Biochemist: An exposed phenylalanine sits amid the beta sheet where this nanobody meets its target, a PAS domain-containing protein from an Actinomycetes bacterium.

The target is: MSNLATPAFLVGLDGTLVFYNEAAAELLGVGFEEAGPMAAEEWAGRFDPVGIEGEDVPLDELPLGIALIEGRPAHRALRIRAATGEVQTIEATAFPIVGHEGRSGAIAIFWSVAS

The starting nanobody is: QVQLQESGGGLVMTGGSLRLSCAVSGRTDDIQVVAWFRQAPGKEREFVSGMIFEGPLTYSADSVKDRFTISRDKTKNTVYLQMNSLKPEDTAVYYCAAIAVLENPYTGELRLQFYWGQGTQVTVSS

Co-folded model of the target and the binder:
């Protein structure tokens, strides 16, 4: 399958993770068909996203929060905890979207920063 | 359903410019984002630049943000990547991707679908 390798989230207006792909499932440790939607507090707790220096980042300053609240694309390097317990540095970019009935949410894509 | 065709790659000298094109065809109603990725030999595919398909908002990776510009010609459903001040480290296969949000008409459940082009080679020589 050419569904290579970029983890992706789809969130609704309230931050609920309403879909994620198989690449993201590897980071979360559970497939979407098994887990279903996750509230923002749940997926943020699993990933424990922090700044690259370990500093706290409020949800509204994460790329997804900026996309949802300010309606603009946003990017940030972050440290997250994978389901394996491994802390990884990723870059995340989020884009606001328009859903059905004029509703909006956001898409985030993630990639590892190697070194 | 959605087909992406990249073009415009080639060999260019350091400091030169290229414009890549991504022709988007098929059922485009659900596309939310179009983005360019690249993959150099032996490296993982990485994000380069992306845009909201229906609007003017864009974002480019820090490594290229002063040199590369993504844009769209809405009349042709074509997305461009203008690459200026090219460096040898920009050498890679460049891929266009479209990201759609699909809804199951029976359950209302949403999912993401990525569509990828076949890629176009960019080689920057010194």
């Amino acid at each position: 399958m050419s569904n290579l390798a970029t983890p992706a989230f789809l969130v609704g207006l309230d931050g609920t993770l309403v879909f994620y792909n198989e690449a993201a499932a590897e980071l979360l440790g559970v497939g979407f068909e098994e887990a279903g939607p996750m509230a923002a507090e749940e997926w943020a707790g699993r990933f424990d996203p922090v700044g690259i220096e370990g500093e706290d980042v409020p949800l509204d300053e994460l790329p997804l929060g900026i996309a949802l609240i300010e309606g603009r694309p946003a990017h940030r390097a972050l440290r997250i905890r994978a389901a394996t317990g491994e802390v990884q540095t990723i870059e995340a970019t989020a884009f606001p979207i328009v859903g059905h009935e004029g509703r909006s949410g956001a898409i985030a894509i993630f990639w590892s920063v190697a070194s | 359903q959605v087909q992406l065709q990249e073009s415009g790659g080639g060999l260019v000298m350091t400091g030169g410019s290229l414009r890549l094109s991504c022709a988007v065809s098929g059922r485009t109603d659900d596309i939310q984002v179009v983005a360019w990725f690249r993959q150099a030999p032996g490296k993982e595919r990485e994000f380069v630049s992306g845009m909201i398909f229906e609007g003017p908002l864009t974002y480019s990776a820090d490594s290229v943000k002063d040199r590369f510009t993504i844009s769209r010609d809405k009349t042709k459903n074509t997305v461009y990547l203008q690459m200026n001040s090219l460096k040898p480290e920009d050498t890679a296969v460049y891929y266009c991707a479209a990201i759609a949000v699909l809804e199951n008409p029976y359950t209302g459940e949403l999912r993401l679908q990525f569509y990828w082009g076949q890629g176009t080679q960019v080689t920057v020589s010194s």

How do they fit together?

Structural biologist: Numbering sequentially along each chain, that is target Phe95, covered by binder Val33, Phe47 and Ile52. CDR3 lies across target Ala8, Leu10, Phe19, Ile107 and Ile109. All structures and binding changes here are computed, with nothing measured in a lab.

Biochemist: Does binding rise after R111L?

Structural biologist: No, it is predicted to fall. Arg111 in CDR3 rests against target Phe19, and the leucine variant has no reliable placement. Arginine's reach or positive charge may suit that aromatic ring.

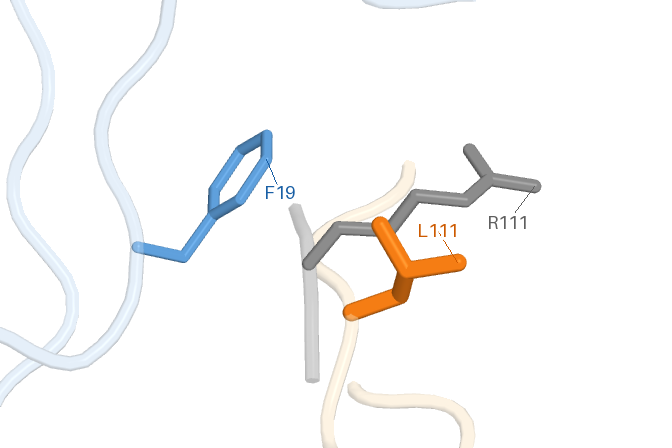
R111L beside target Phe19, with the old side chain gray, the new one orange and the target blue. Dashes in these pictures mark polar contacts in a single prediction; the text goes by what most predictions agree on, which may be fewer bonds.

Biochemist: Does L112E improve binding, or is it a liability?

Structural biologist: It's a predicted liability. Binder Leu112 nestles among target Ala8, Leu10, Phe19 and Ile107. Glutamate loses Leu10 and probably pays for bringing a charge into greasy surroundings.

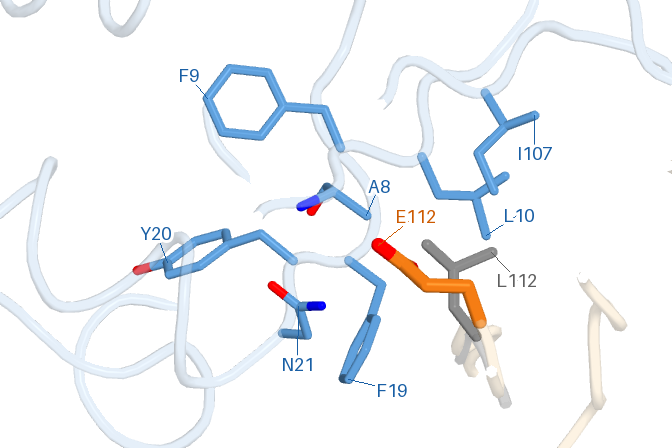
L112E among target Ala8, Leu10, Phe19 and Ile107.

Biochemist: Does I52Y tighten or loosen the modelled complex?

Structural biologist: It loosens the modelled complex greatly. Ile52 in CDR2 touches target Phe95 and Pro96, whereas tyrosine leaves the docking uncertain. Its ring is probably too bulky for the space.

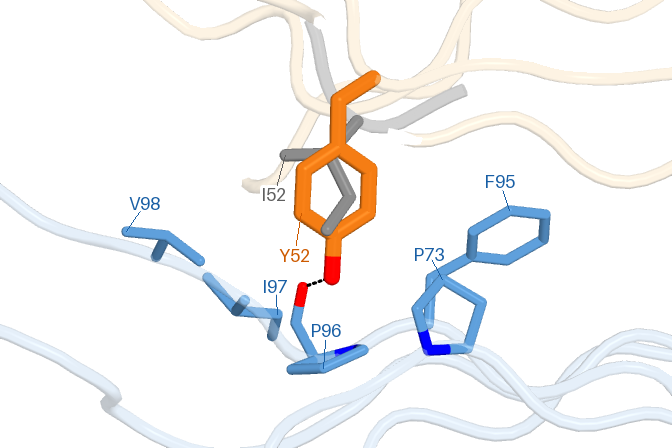
I52Y near target Pro73, Phe95 and Pro96.

Biochemist: Is E54L beneficial, detrimental or neutral?

Structural biologist: Neutral, by prediction. Neither side chain makes a lasting target contact from this CDR2 position, so Glu54 stays.

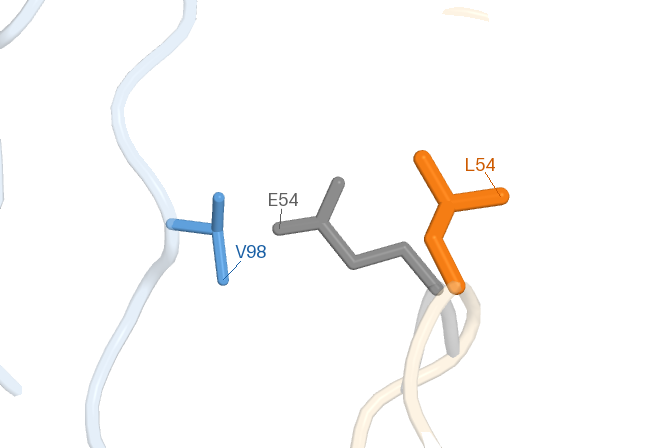
E54L shown with target Val98.

Biochemist: What should I52V do to target engagement?

Structural biologist: Stronger engagement is expected. Valine keeps the contacts with target Phe95 and Pro96, and elsewhere binder Trp116 gains one with target Leu4. Shedding a methyl group may let the nanobody settle more comfortably, consistent with tyrosine being too large. I52V enters the working design.

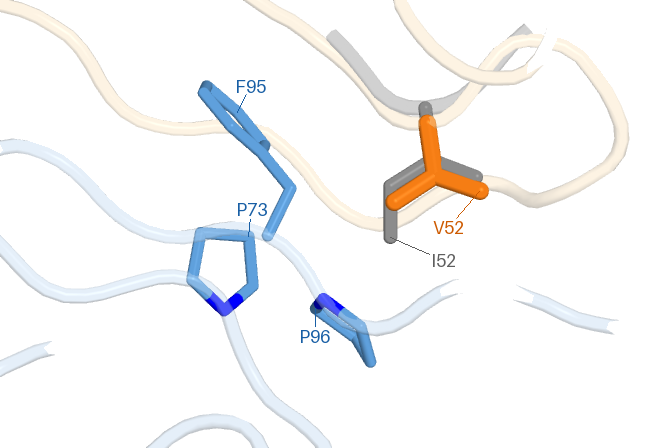
I52V beside target Pro73, Phe95 and Pro96.

Biochemist: On that background, does binding rise with F114K?

Structural biologist: No, predicted binding drops sharply. Phe114 in CDR3 covers target Ala8 and Ile109, and with lysine no dependable arrangement emerges. A flexible, charged chain is presumably a poor cover for that nonpolar patch.

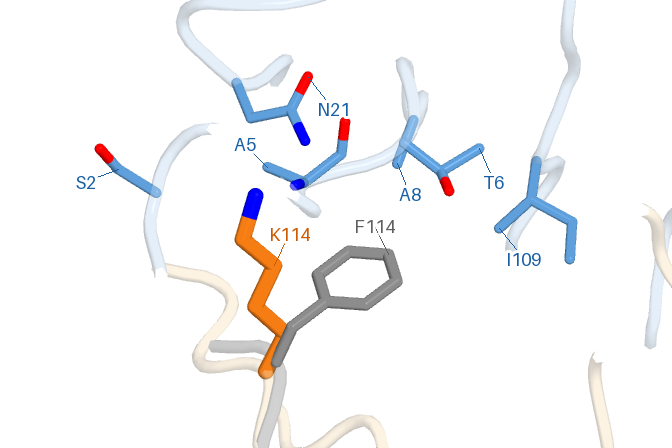
F114K laid onto the earlier design's pose, near target Thr6, Ala8 and Ile109.

Biochemist: Is G50A an improvement or a liability?

Structural biologist: A liability in the model. Gly50 in CDR2 only grazes target Phe95, while alanine presses against it. Binder Tyr59 gains contacts with target Thr93 and Phe95 and a hydrogen bond to His75, but binder Phe47 loses Thr93 and Phe95, and binder Val52 loses Pro96. The added methyl seems to displace its neighbours.

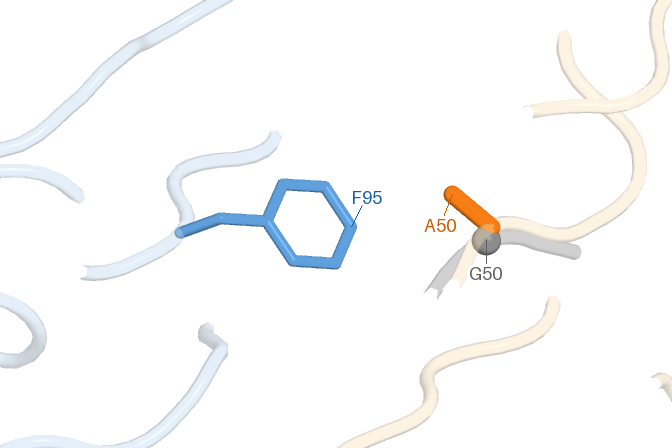
G50A next to target Phe95.

Biochemist: Does L57F tighten or loosen the complex?

Structural biologist: It loosens the computed complex. Leucine and phenylalanine both lean on target Pro73 from this CDR2 position, so the contacts don't explain the loss.

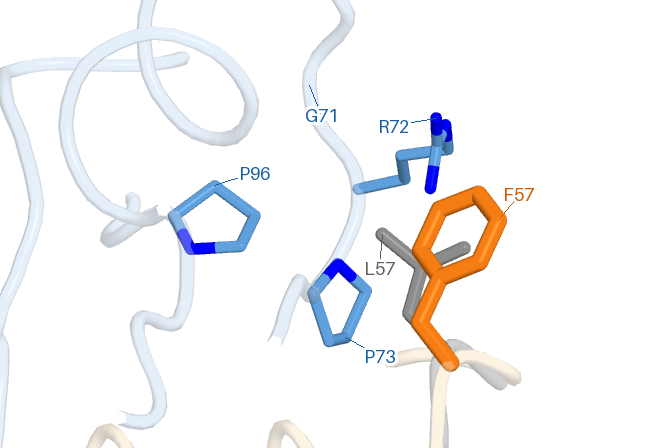
L57F near target Gly71, Arg72 and Pro73.

Biochemist: How would you label Q32D?

Structural biologist: Detrimental to predicted binding. Gln32 in CDR1 lies against target Ile97 and Ile107 and hydrogen-bonds to the backbone of Val98. Aspartate merely brushes them. It is shorter and lacks the amide donor, which probably costs it the bond.

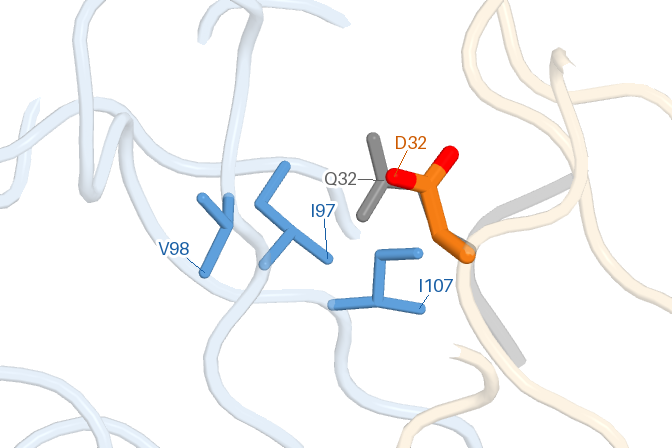
Q32D beside target Ile97, Val98 and Ile107.

Biochemist: What do you predict for engagement with Q32T?

Structural biologist: Weaker engagement is predicted. Threonine loses the backbone bond and only skims target Ile107. Binder Tyr59 gains some packing, but binder Arg45, Phe47 and Val52 lose target Leu4, Phe95 and Pro96, respectively. Polarity without glutamine's reach appears insufficient.

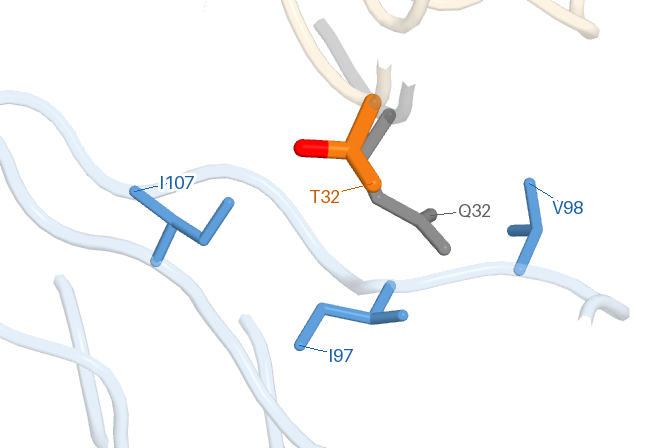
Q32T with target Ile97, Val98 and Ile107.

Biochemist: Does binding rise after F114N?

Structural biologist: No, it falls steeply in the prediction. The ring over target Ala8 and Ile109 is gone, and the nanobody cannot be placed with confidence. Asparagine is uncharged, so the problem it shares with lysine is likely the loss of a broad hydrophobic face.

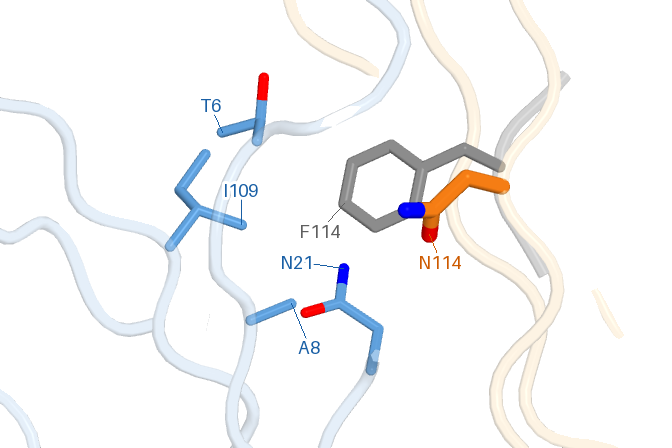
F114N near target Thr6, Ala8, Asn21 and Ile109.

Biochemist: Does L57V help binding or hurt it?

Structural biologist: It hurts predicted binding. Valine still meets target Pro73, as binder Tyr59 now does too, but binder Trp116 loses target Leu4. That distant change may reflect a shift in how the nanobody sits.

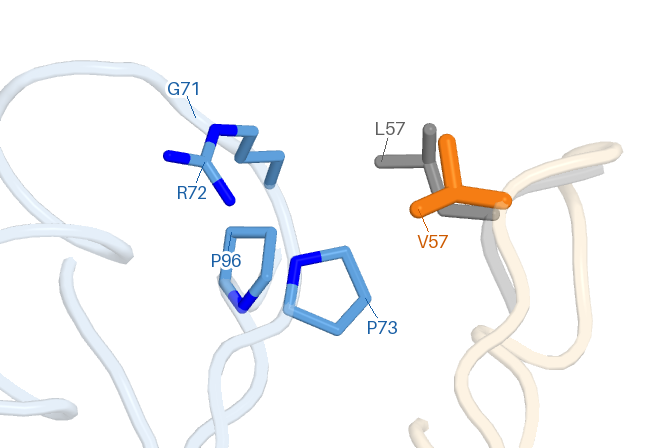
L57V beside target Arg72, Pro73 and Pro96.

Biochemist: Is the complex tighter or looser with L57D?

Structural biologist: The modelled complex is tighter. Aspartate touches target Pro73 just as leucine does, so contacts alone don't explain this step. With target Arg72 nearby, a negative charge may suit this loop better than a greasy side chain, though no salt bridge is evident. The working design now carries I52V/L57D.

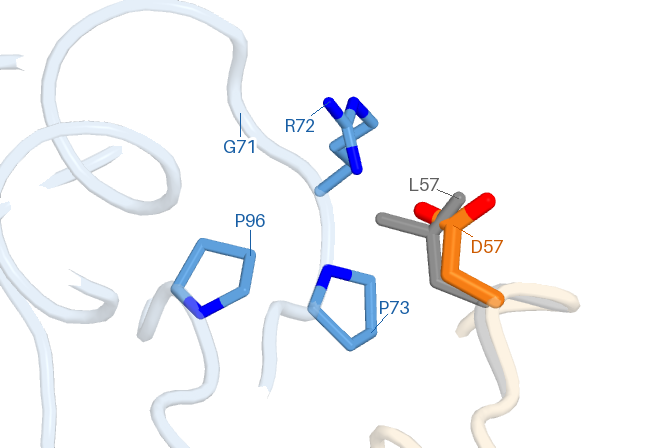
L57D near target Gly71, Arg72 and Pro73.

Biochemist: Beneficial, detrimental or neutral for Y59V?

Structural biologist: Beneficial, as computed. Tyr59 in CDR2 contacts only target His75 in the working design, whereas valine meets Pro73, Ala74, His75 and Phe95. The compact, branched side chain apparently fits closer where the target's loop joins the sheet. This mutation is kept too.

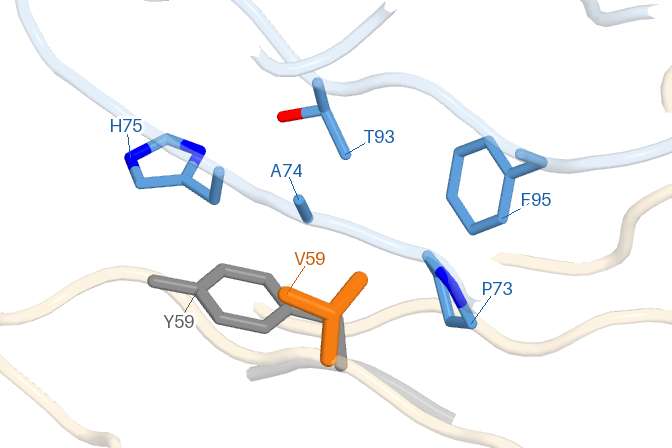
Y59V among target Pro73, Ala74, His75 and Phe95.

Biochemist: What follows for engagement from V33S?

Structural biologist: It is expected to weaken. Like valine, serine at this CDR1 position touches target Phe95, but binder Phe47 and Val59 come off that ring, and binder Gln32 loses its backbone bond. Binder Glu46 also approaches the like charge of target Glu91. New contacts from binder Gln32 to target Ile107 and binder Phe37 to target Trp111 don't compensate. Valine may brace the cluster around Phe95.

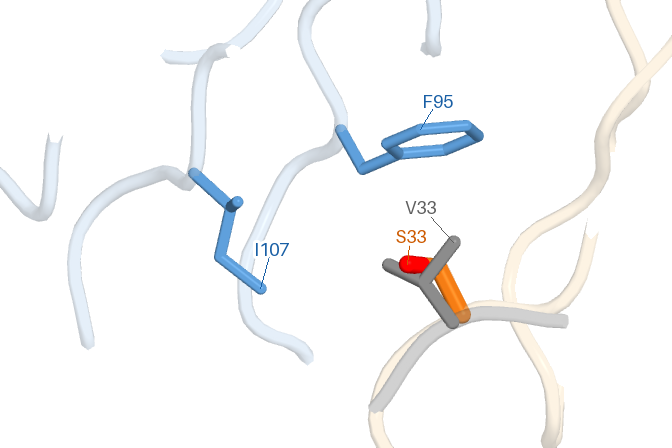
V33S beside target Phe95 and Ile107.

Biochemist: Does binding rise after R111K?

Structural biologist: No, predicted binding stays about flat, and Arg111 remains. Lysine preserves the contact with target Phe19. Given leucine's result, a long, positively charged side chain seems to be what matters.

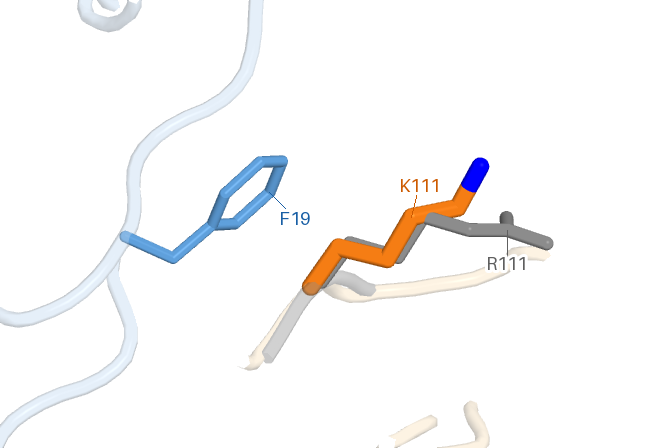
R111K next to target Phe19.

Biochemist: Which design comes out best overall?

Structural biologist: The one carrying I52V/L57D/Y59V, predicted to bind far better than the start, with a confidently modelled interface.

Its sequence is: QVQLQESGGGLVMTGGSLRLSCAVSGRTDDIQVVAWFRQAPGKEREFVSGMVFEGPDTVSADSVKDRFTISRDKTKNTVYLQMNSLKPEDTAVYYCAAIAVLENPYTGELRLQFYWGQGTQVTVSS

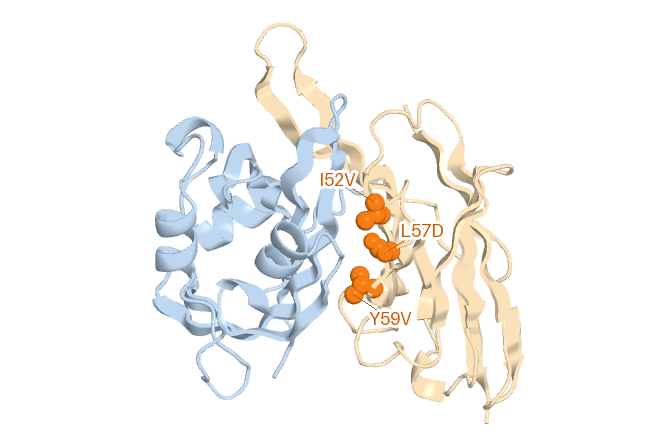
The final complex, with the target pale blue, the binder pale orange and the side chains changed by I52V/L57D/Y59V as orange spheres.

Biochemist: So what does this target want from a binder?

Structural biologist: The predictions favor a close hydrophobic fit over its sheet. Around target Phe95, that means binder Phe47, compact valines at 33, 52 and 59, and glycine at 50. In CDR3, they favor Leu112 and aromatic Phe114 over the patch around target Ala8, with arginine or lysine at 111 against target Phe19. Among the binder's polar residues, they favor Gln32, which reaches the backbone of target Val98, and Asp57 beside target Pro73.

On the binder, they argue against extra bulk at 50 or 52, shorter side chains at 32, polar or charged replacements at 33, 112 or 114, and greasy ones at 57 or 111.